# Reshaping a minibinder for a MarR family regulator

The target was a DNA-binding MarR family transcriptional regulator from Sphingomicrobium, or possibly one domain of it: MGVNSSGEVIRLDGFLPYKLILLADRLSRRITSIAREEGDLTLSEWRVMAAVADRPGRTANEVVAITPMDKGVVSRSVRTLIDRGLLRREASDADGRLAHLYLTDAGGSAYEAVASKILLVDRQVREALPEEGYGAIEKGLDEMLRTLR

The starting design was a helical minibinder of 70 residues: MSKKEKEIREKLEFIKEMLGDIMINLDDLEVYYEKDEGNPESRIQLKIVRAKQSVVDFLYDIVEALLEAL

Predicted structure:
């Protein structure tokens, strides 16, 4: 919260960046609870699994690129998921230094258990919004992410 | 935060990013050598990769602890 030289105050309840921070916090807490309860997963482990489910064969760097996690967190989460038998790695035929990530059968089952509950949260949000509201928010968020990169 | 603390934080964040990159590359090399473990040389390299992973993991933890202390 800052005050500029003209005495203006950021009004938190009408300030979009603050609302986004609050929403992200609430979603993260809800997703963390669901991931733990339904899949015995940490949030970081869930995010890795979700990135791999979204596109099987992603490398660890590709997971970093689409998540809010740093490289070290991704590396450790991948190792843990492999140790638990939920994820597997395959060396690339084209570049042996590069490994592609896939869910195992057990990983797929754990993913679906968590994902089914997360989709209920998504449905709640969609139902609470005006008919065109969800699409407008999604496009606006994409633009904001591109701008603040 | 002071100007000096901000500069230290920026350098530590850079080091953390570099260590994270090394962790990912070592993880990928581990897979490569695991795939080729019938080769005695690859079994030696695998042990070396795993030793490097342990050292890098420790350094990453130290950098995280330093950042938390700021």
């Amino acid at each position: 919260m800052g005050v500029n030289s003209s005495g203006e105050v950021i009004r938190l309840d009408g300030f979009l960046p603050y609302k986004l921070i609050l929403l992200a916090d609430r979603l993260s807490r809800r997703i963390t609870s669901i991931a733990r309860e339904e899949g015995d997963l940490t949030l970081s482990e869930w995010r890795v699994m979700a990135a791999v489910a979204d596109r099987p064969g992603r490398t660890a760097n590709e997971v970093v690129a689409i998540t809010p996690m740093d490289k070290g967190v991704v590396s450790r989460s991948v190792r843990t998921l492999i140790d638990r038998g939920l994820l597997r790695r395959e060396a690339s035929d084209a570049d042996g230094r590069l490994a592609h990530l896939y869910l195992t059968d057990a990983g797929g089952s754990a993913y679906e258990a968590v994902a089914s509950k997360i989709l209920l949260v998504d449905r709640q949000v969609r139902e609470a919004l005006p008919e065109e509201g969800y699409g407008a928010i999604e496009k606006g968020l994409d633009e904001m992410l591109r701008t603040l990169r | 935060m002071s100007k000096k603390e901000k500069e230290i934080r920026e350098k530590l964040e850079f080091i953390k990013e570099m260590l994270g990159d090394i962790m990912i590359n070592l993880d990928d090399l581990e897979v490569y050598y695991e795939k080729d473990e019938g080769n005695p040389e690859s079994r030696i390299q695998l042990k070396i990769v795993r030793a490097k992973q342990s050292v890098v993991d420790f350094l990453y933890d130290i950098v995280e602890a330093l950042l938390e202390a700021l």

Let us begin with the site. On the target's helices lay Ala60, Asn61 and a stretch containing Lys71, Gly72, Ser75, Arg76 and Arg79, with Asp70 in a loop just before it. Alongside were strands bearing Arg89, Ala91 and Ala99, joined by a loop that included Gly96, Arg97 and Leu98. The binder laid its first helix across this surface and added contacts from its second.

The structures were all modelled, so every effect on binding that follows is a prediction rather than a measurement. In each round, replacements were made in the best design so far, which we will call the reference, and the variant was compared with it.

## Round 1: Glu5Gln

Glu5Gln was predicted to be neutral. This position, early in the binder's first helix, made no lasting contact with the target as either glutamate or glutamine. Removing a charge away from the interface apparently mattered little, and the starting design remained the reference.

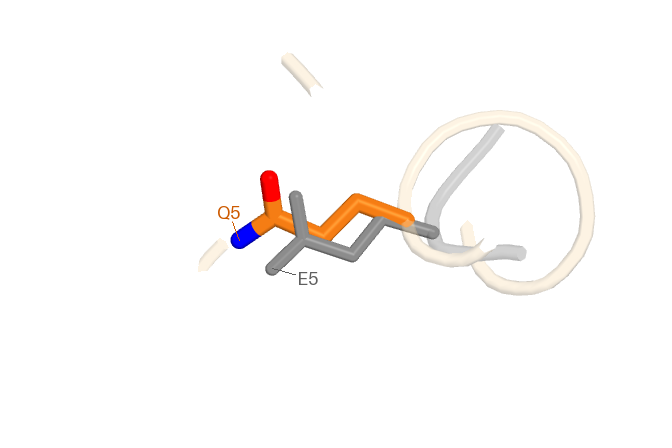
Glu5Gln, with no target residue near enough to draw; in the close-ups the old side chain is gray, the new one orange and target residues blue. Here and below, any dashes link polar atoms that lie close in one sampled model; some don't hold up in repeat predictions, and the text doesn't count them.

## Round 2: Asp61Trp

For Asp61Trp, the predicted effect was negative. Asp61, on the binder's second helix, had formed a salt bridge with the target's Arg76, whereas tryptophan found no steady partner. The binder's Tyr60 now rested against Arg76 and its Glu64 paired with that arginine, but its Asp57 lost a backbone hydrogen bond there. The rearrangement seemed a poor substitute for the original charge pair, and the replacement was dropped.

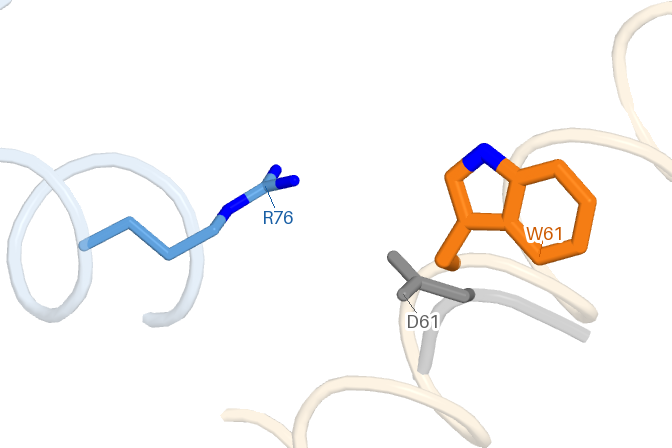
Asp61Trp beside the target's Arg76.

## Round 3: Asp21Thr + Asp28Phe + Asp61Trp

Asp21Thr + Asp28Phe + Asp61Trp brought a large predicted loss. In the reference, the binder's Asp21 and Asp61 paired with the target's Lys71 and Arg76, while its Asp28 lay against the target's Arg97 and Leu98. The variant could not be placed reliably, so we have no new contacts to read. Asp61Trp alone had cost less, suggesting that the other replacements added to the damage, though their shares could not be separated. None was kept.

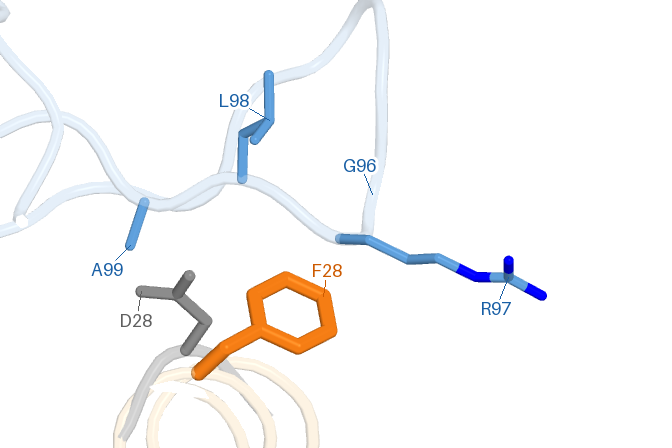
Asp28Phe at the target's Gly96, Arg97, Leu98 and Ala99.

## Round 4: Asp57Ser

With Asp57Ser, the binder was predicted to bind more weakly. Asp57, on the second helix, had a backbone hydrogen bond with the target's Arg76 and a salt bridge to its Arg79. Serine kept the former and made a further hydrogen bond to Arg76, but a neutral hydroxyl could not supply the salt bridge. The binder's Glu17 also lost its hold on the target's Lys71. The missing charge was a plausible cause, and aspartate stayed.

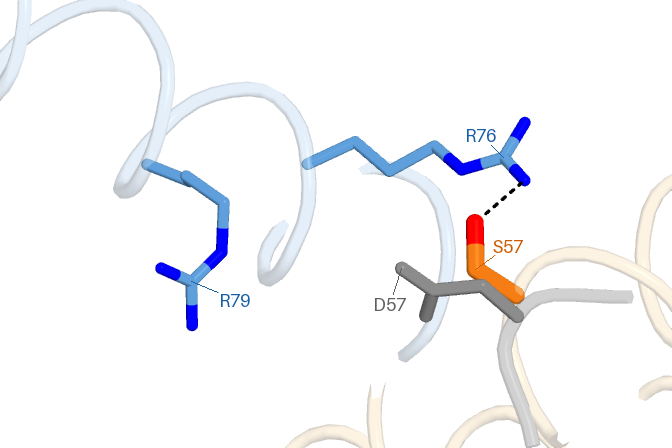
Asp57Ser with the target's Arg76 and Arg79.

## Round 5: Ile24Leu

Ile24Leu made no appreciable difference to predicted binding. The binder's Ile24, in the first helix, nestled against the target's Ala60, Asn61 and Lys71. Leucine preserved those contacts and reached Ser75 too, although the binder's Glu17 came away from Lys71. This patch appeared to accept either shape of aliphatic side chain, and the reference was unchanged.

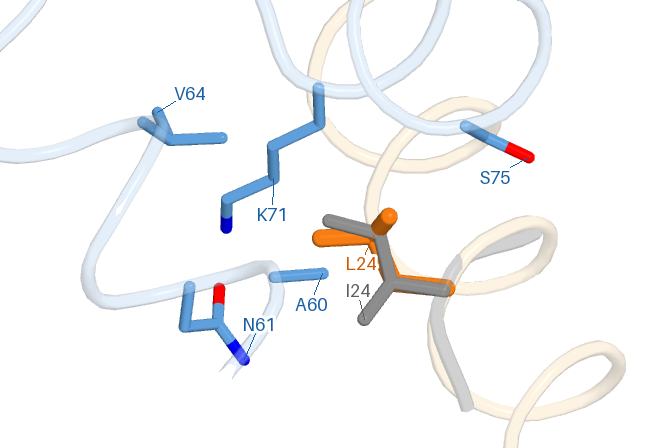
Ile24Leu among the target's Ala60, Asn61, Val64, Lys71 and Ser75.

## Round 6: Asp27Ile

Asp27Ile was predicted to be strongly deleterious. Look at what this first-helix aspartate had been doing: it hydrogen-bonded to the target's Ser75, lay against Arg79 in a salt bridge, and made a backbone hydrogen bond with Arg89. The isoleucine variant yielded no trustworthy binding arrangement. A hydrocarbon side chain offers neither charge nor hydrogen-bond acceptors, which probably left this polar spot unsatisfied. Asp27 was retained.

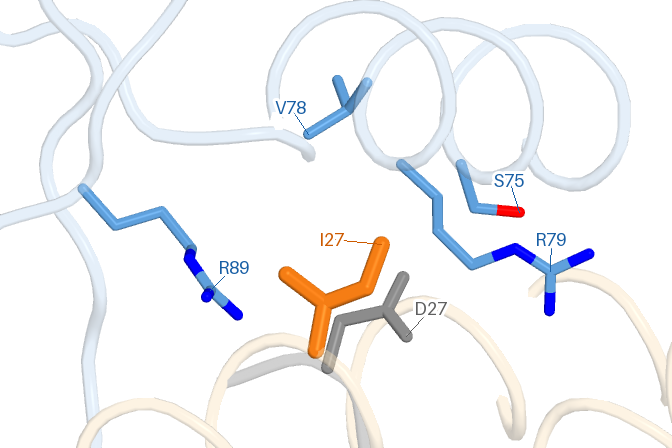
Asp27Ile near the target's Ser75, Val78, Arg79 and Arg89.

## Round 7: Glu30Leu + Glu34Ala + Lys35Tyr

The predicted effect of Glu30Leu + Glu34Ala + Lys35Tyr was negative. Both binder glutamates had formed salt bridges with the target's Arg89; Leu30 only grazed it, and Ala34 had no steady contact. Tyr35 gave up the lysine's faint touch on the target's Ala91 and Asp93.

Elsewhere, the binder's Asp27 gained packing and a salt bridge with Arg89, while its Tyr32 left the target's Gly96. Stripping acids from around Arg89 was a likely explanation, but this round could not single out a replacement. The set was discarded.

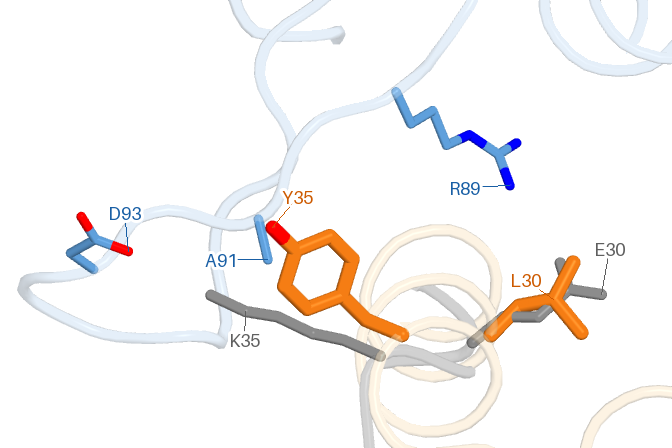
Lys35Tyr and Glu30Leu facing the target's Arg89, Ala91 and Asp93.

## Round 8: Glu30Ala

Glu30Ala on its own gave a predicted loss. The binder's salt bridge from this position to the target's Arg89 disappeared, and alanine made no contact in its place. Glu34 was still present, so it apparently could not cover for its neighbor. This supported a role for the charge at position 30, and Glu30 stayed.

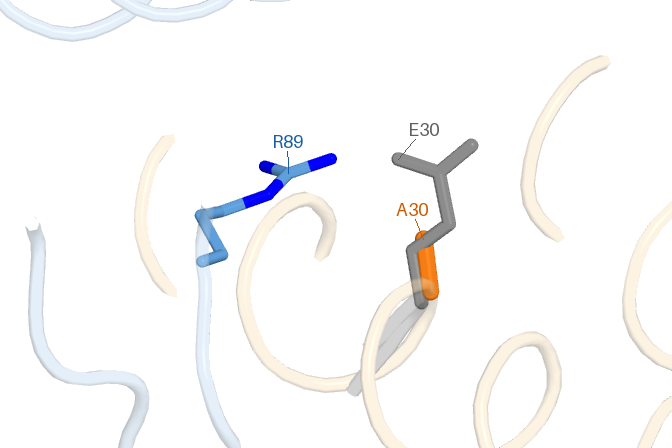
Glu30Ala opposite the target's Arg89.

## Round 9: Glu30Trp + Val31Glu + Tyr32Ser

The variant carrying Glu30Trp + Val31Glu + Tyr32Ser was predicted to bind far more weakly. In the reference, the binder's Glu30 paired with the target's Arg89, Val31 sat against Arg89, Ala91 and Ala99, and Tyr32 covered Gly96. No dependable complex emerged for the variant. It removed a salt bridge, put a charge against small nonpolar residues and took away an aromatic ring, any of which might have contributed. We therefore still had the starting design as the reference.

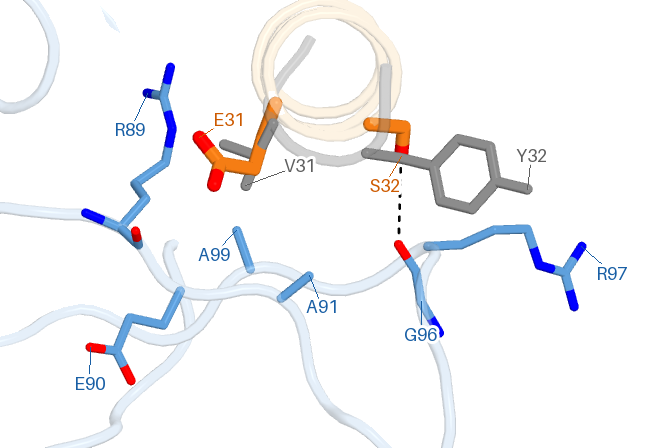
Val31Glu and Tyr32Ser near the target's Arg89, Ala91, Gly96 and Ala99.

## Round 10: Asp57Glu

Asp57Glu was predicted to be deleterious. Glutamate preserved the salt bridge to the target's Arg79, but the backbone hydrogen bond with Arg76 was lost, as was the packing of the binder's Met23 against Arg76. Compare this with serine, which had kept the hydrogen bond and lost the salt bridge. The position seemed to need both a negative charge and a short reach, so aspartate remained.

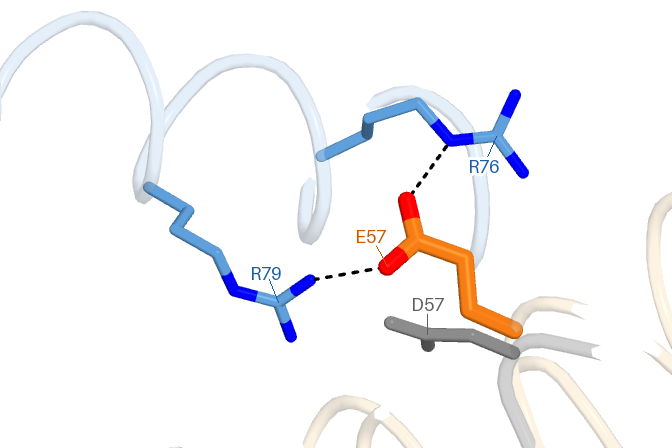
Asp57Glu with the target's Arg76 and Arg79.

## Round 11: Ile24Leu + Tyr32Phe + Lys35Leu

Ile24Leu + Tyr32Phe + Lys35Leu came out neutral in the prediction. The binder's Leu24 contacted the target's Lys71 and Ser75, this time without Ala60 or Asn61. Phe32 only brushed the target's Gly96, while Leu35 settled against Ala91 more fully than lysine had. The binder's Asp57 also gained packing and a salt bridge with the target's Arg76. These shifts may have offset one another, and none of the replacements was carried forward.

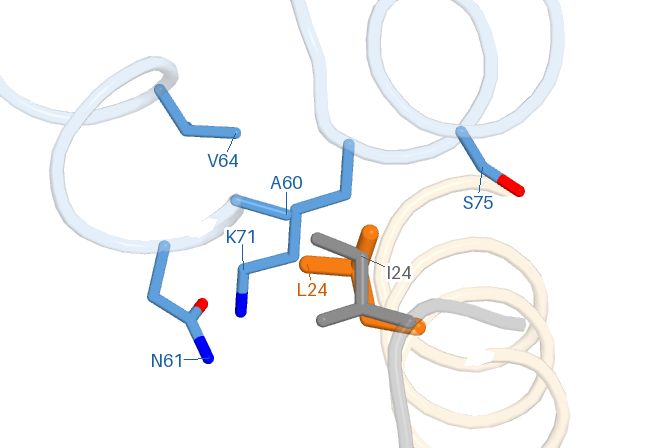
Ile24Leu with the target's Ala60, Asn61, Val64, Lys71 and Ser75.

## Round 12: Val31Ala

Val31Ala produced a predicted gain. Valine, in the binder's first helix, had touched the target's Arg89, Ala91 and Ala99, whereas alanine touched only Arg89. Lost contacts would hardly explain an improvement by themselves. One possibility was that the smaller side chain let the helix sit more comfortably against the target's strands; alanine also favors a helix more than the beta-branched valine does. This variant became the reference.

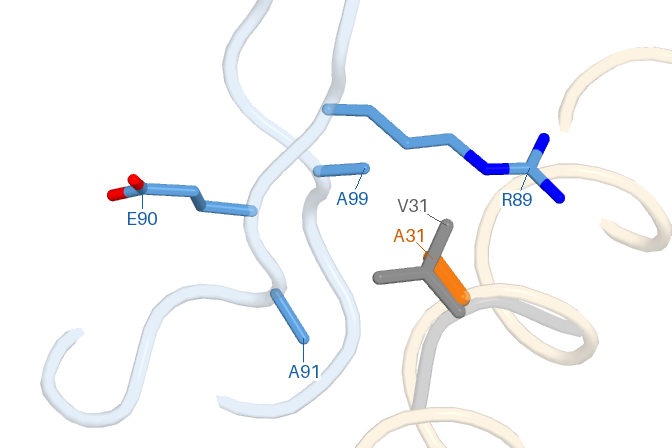
Val31Ala against the target's Arg89, Glu90, Ala91 and Ala99.

## Round 13: Asp21Gly

The predicted effect of Asp21Gly was positive. The binder's Asp21 had formed a salt bridge with the target's Lys71, and glycine scarcely reached that lysine. The contacts did not explain the gain, and glycine usually makes a helix less stable. Perhaps the acid was dispensable because the binder's Glu17 also paired with Lys71. Gly21 joined Ala31 in the reference.

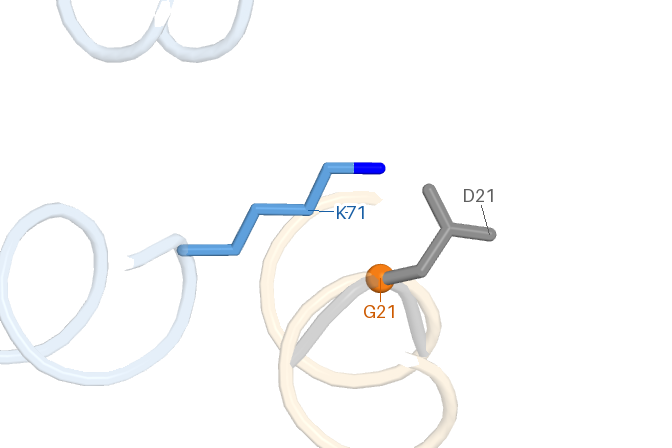
Asp21Gly beside the target's Lys71.

## Round 14: Ala31Arg

With Ala31Arg came a large predicted loss. The binder's alanine had fitted against the target's Arg89, and the arginine variant had no convincing placement on the target. A long, positively charged side chain here would probably crowd the strands and repel Arg89. That reading agreed with the benefit of shrinking valine, and Ala31 was kept.

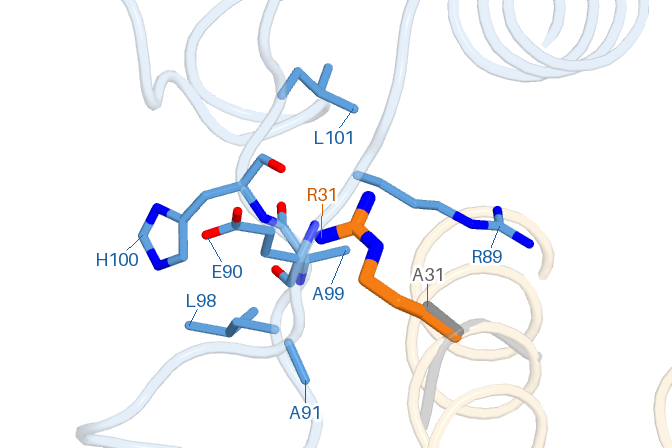
Ala31Arg laid onto the earlier design's pose, near the target's Arg89, Ala91, Ala99 and Leu101.

## Round 15: Asp27Tyr

Asp27Tyr was predicted to weaken binding greatly. The binder's tyrosine retained the backbone hydrogen bond with the target's Arg89, but lost the hydrogen bond to Ser75 and both the packing and the salt bridge with Arg79. Like isoleucine before it, this larger, uncharged residue appeared unable to do the work of a compact carboxylate. The reference kept Asp27.

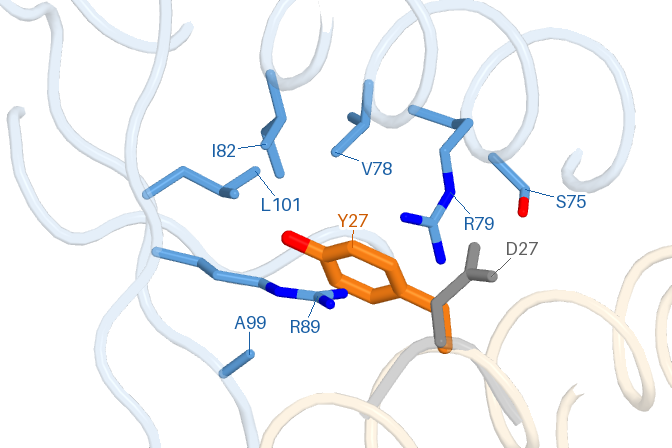
Asp27Tyr among the target's Ser75, Val78, Arg79, Ile82 and Arg89.

## Round 16: Lys35Phe

Lys35Phe left predicted binding essentially unchanged. In this reference, the binder's Lys35 already rested against the target's Ala91, and phenylalanine did the same. An aromatic ring seemed to offer nothing beyond what the lysine's hydrocarbon stem could provide, so it was not adopted.

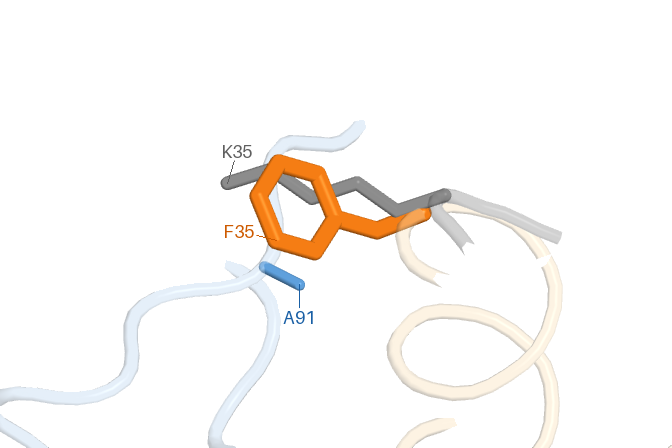
Lys35Phe next to the target's Ala91.

## Round 17: Glu17Asp + Asp28Asn + Glu34Leu

Together, Glu17Asp + Asp28Asn + Glu34Leu were predicted to be beneficial. The binder's Asp17 maintained the packing and salt bridge with the target's Lys71. Leu34 gave up the salt bridge to the target's Arg89 and had no lasting contact.

At binder position 28, aspartate had lain against the target's Arg97 and Leu98 and hydrogen-bonded to the backbone of Ala99. Asparagine instead bonded to the backbone of Arg97 and packed against Arg97, Leu98 and Ala99. This round alone could not apportion the credit, and all three replacements entered the reference.

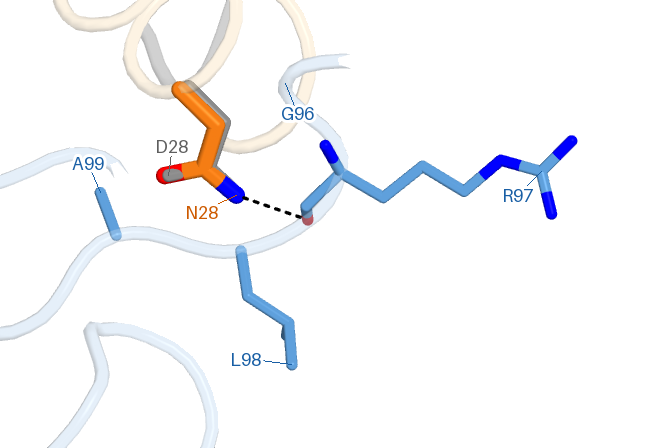
Asp28Asn at the target's Gly96, Arg97, Leu98 and Ala99.

## Round 18: Asn28Asp

Asn28Asp, a reversion, was predicted to bind more weakly than the reference. The binder's aspartate still touched the target's Leu98 and Ala99, but lost both the packing and the backbone hydrogen bond with Arg97. Renewed contact between the binder's Lys35 and the target's Ala91 did not compensate.

Here we had position 28 in isolation, and asparagine was favored in this background. Its amide can donate a hydrogen bond to a backbone carbonyl, which a carboxylate cannot, and that may have been the difference. Asn28 stayed.

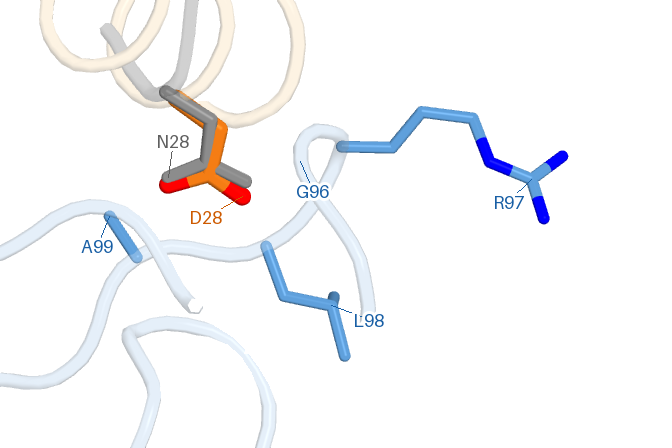
Asn28Asp at the target's Gly96, Arg97, Leu98 and Ala99.

## Round 19: Gln45Glu

For Gln45Glu, the predicted effect was neutral. Neither residue, on the binder's second helix, held any contact with the target. The added negative charge presumably had no partner within reach, and the reference stood.

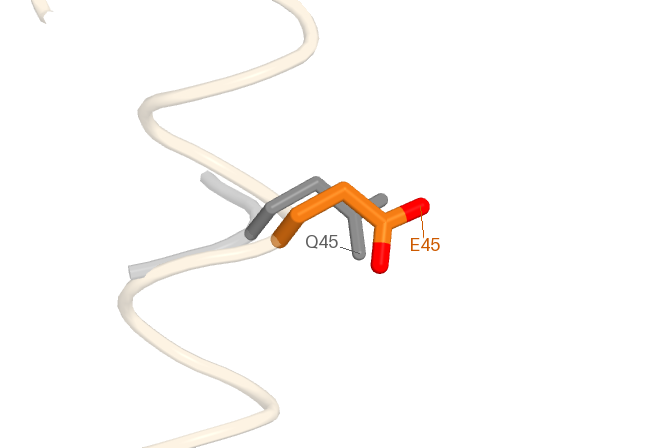
Gln45Glu, with no target residue close enough to be drawn.

## The final design

The best design overall was the reference established in round 17: MSKKEKEIREKLEFIKDMLGGIMINLDNLEAYYLKDEGNPESRIQLKIVRAKQSVVDFLYDIVEALLEAL

It differed from the start by Glu17Asp + Asp21Gly + Asp28Asn + Val31Ala + Glu34Leu. It was predicted to bind far more tightly than the starting design, with a confidently modelled interface.

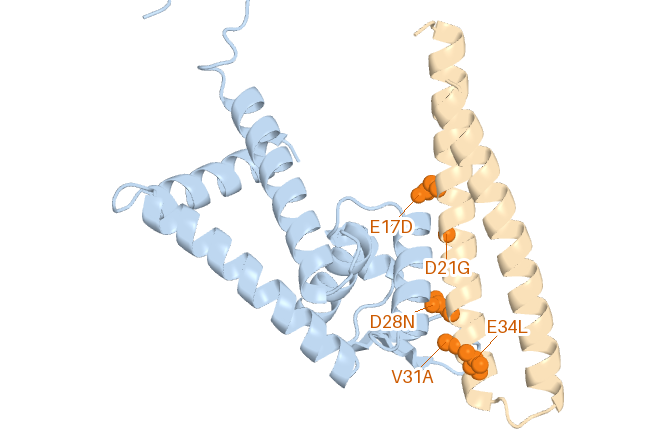
The final complex, with the target in pale blue, the binder in pale orange and the side chains that differ from the start as orange spheres.

## What this target wants from a binder

The predictions favored well-placed acids facing the target's arginines: binder Asp27 at Ser75 and Arg79, Asp57 at Arg76 and Arg79, Asp61 at Arg76, and Glu30 at Arg89. They also favored a small residue at binder position 31, against the target's strands, and asparagine at 28, against the backbone of its loop. Not every salt bridge was needed, since glycine was preferred at 21 and the best design did without the acid at 34.

Around these positions, the binder's Met23 and Ile24 packed against the target's helices, with leucine tolerated at 24, and its Tyr32 covered Asp95 and Gly96. Binder Lys16 and Tyr60 engaged the target's Asp70, and binder Asp17 paired with Lys71, though none of these three was varied alone.

Above all, the predictions argued against bulky, uncharged residues at binder position 27 and a long, charged one at 31. They also disfavored removing the acids at 30, 57 or 61, or even lengthening the one at 57. On this surface, a side chain's fit to its particular partner appeared to matter more than added bulk or extra negative charge.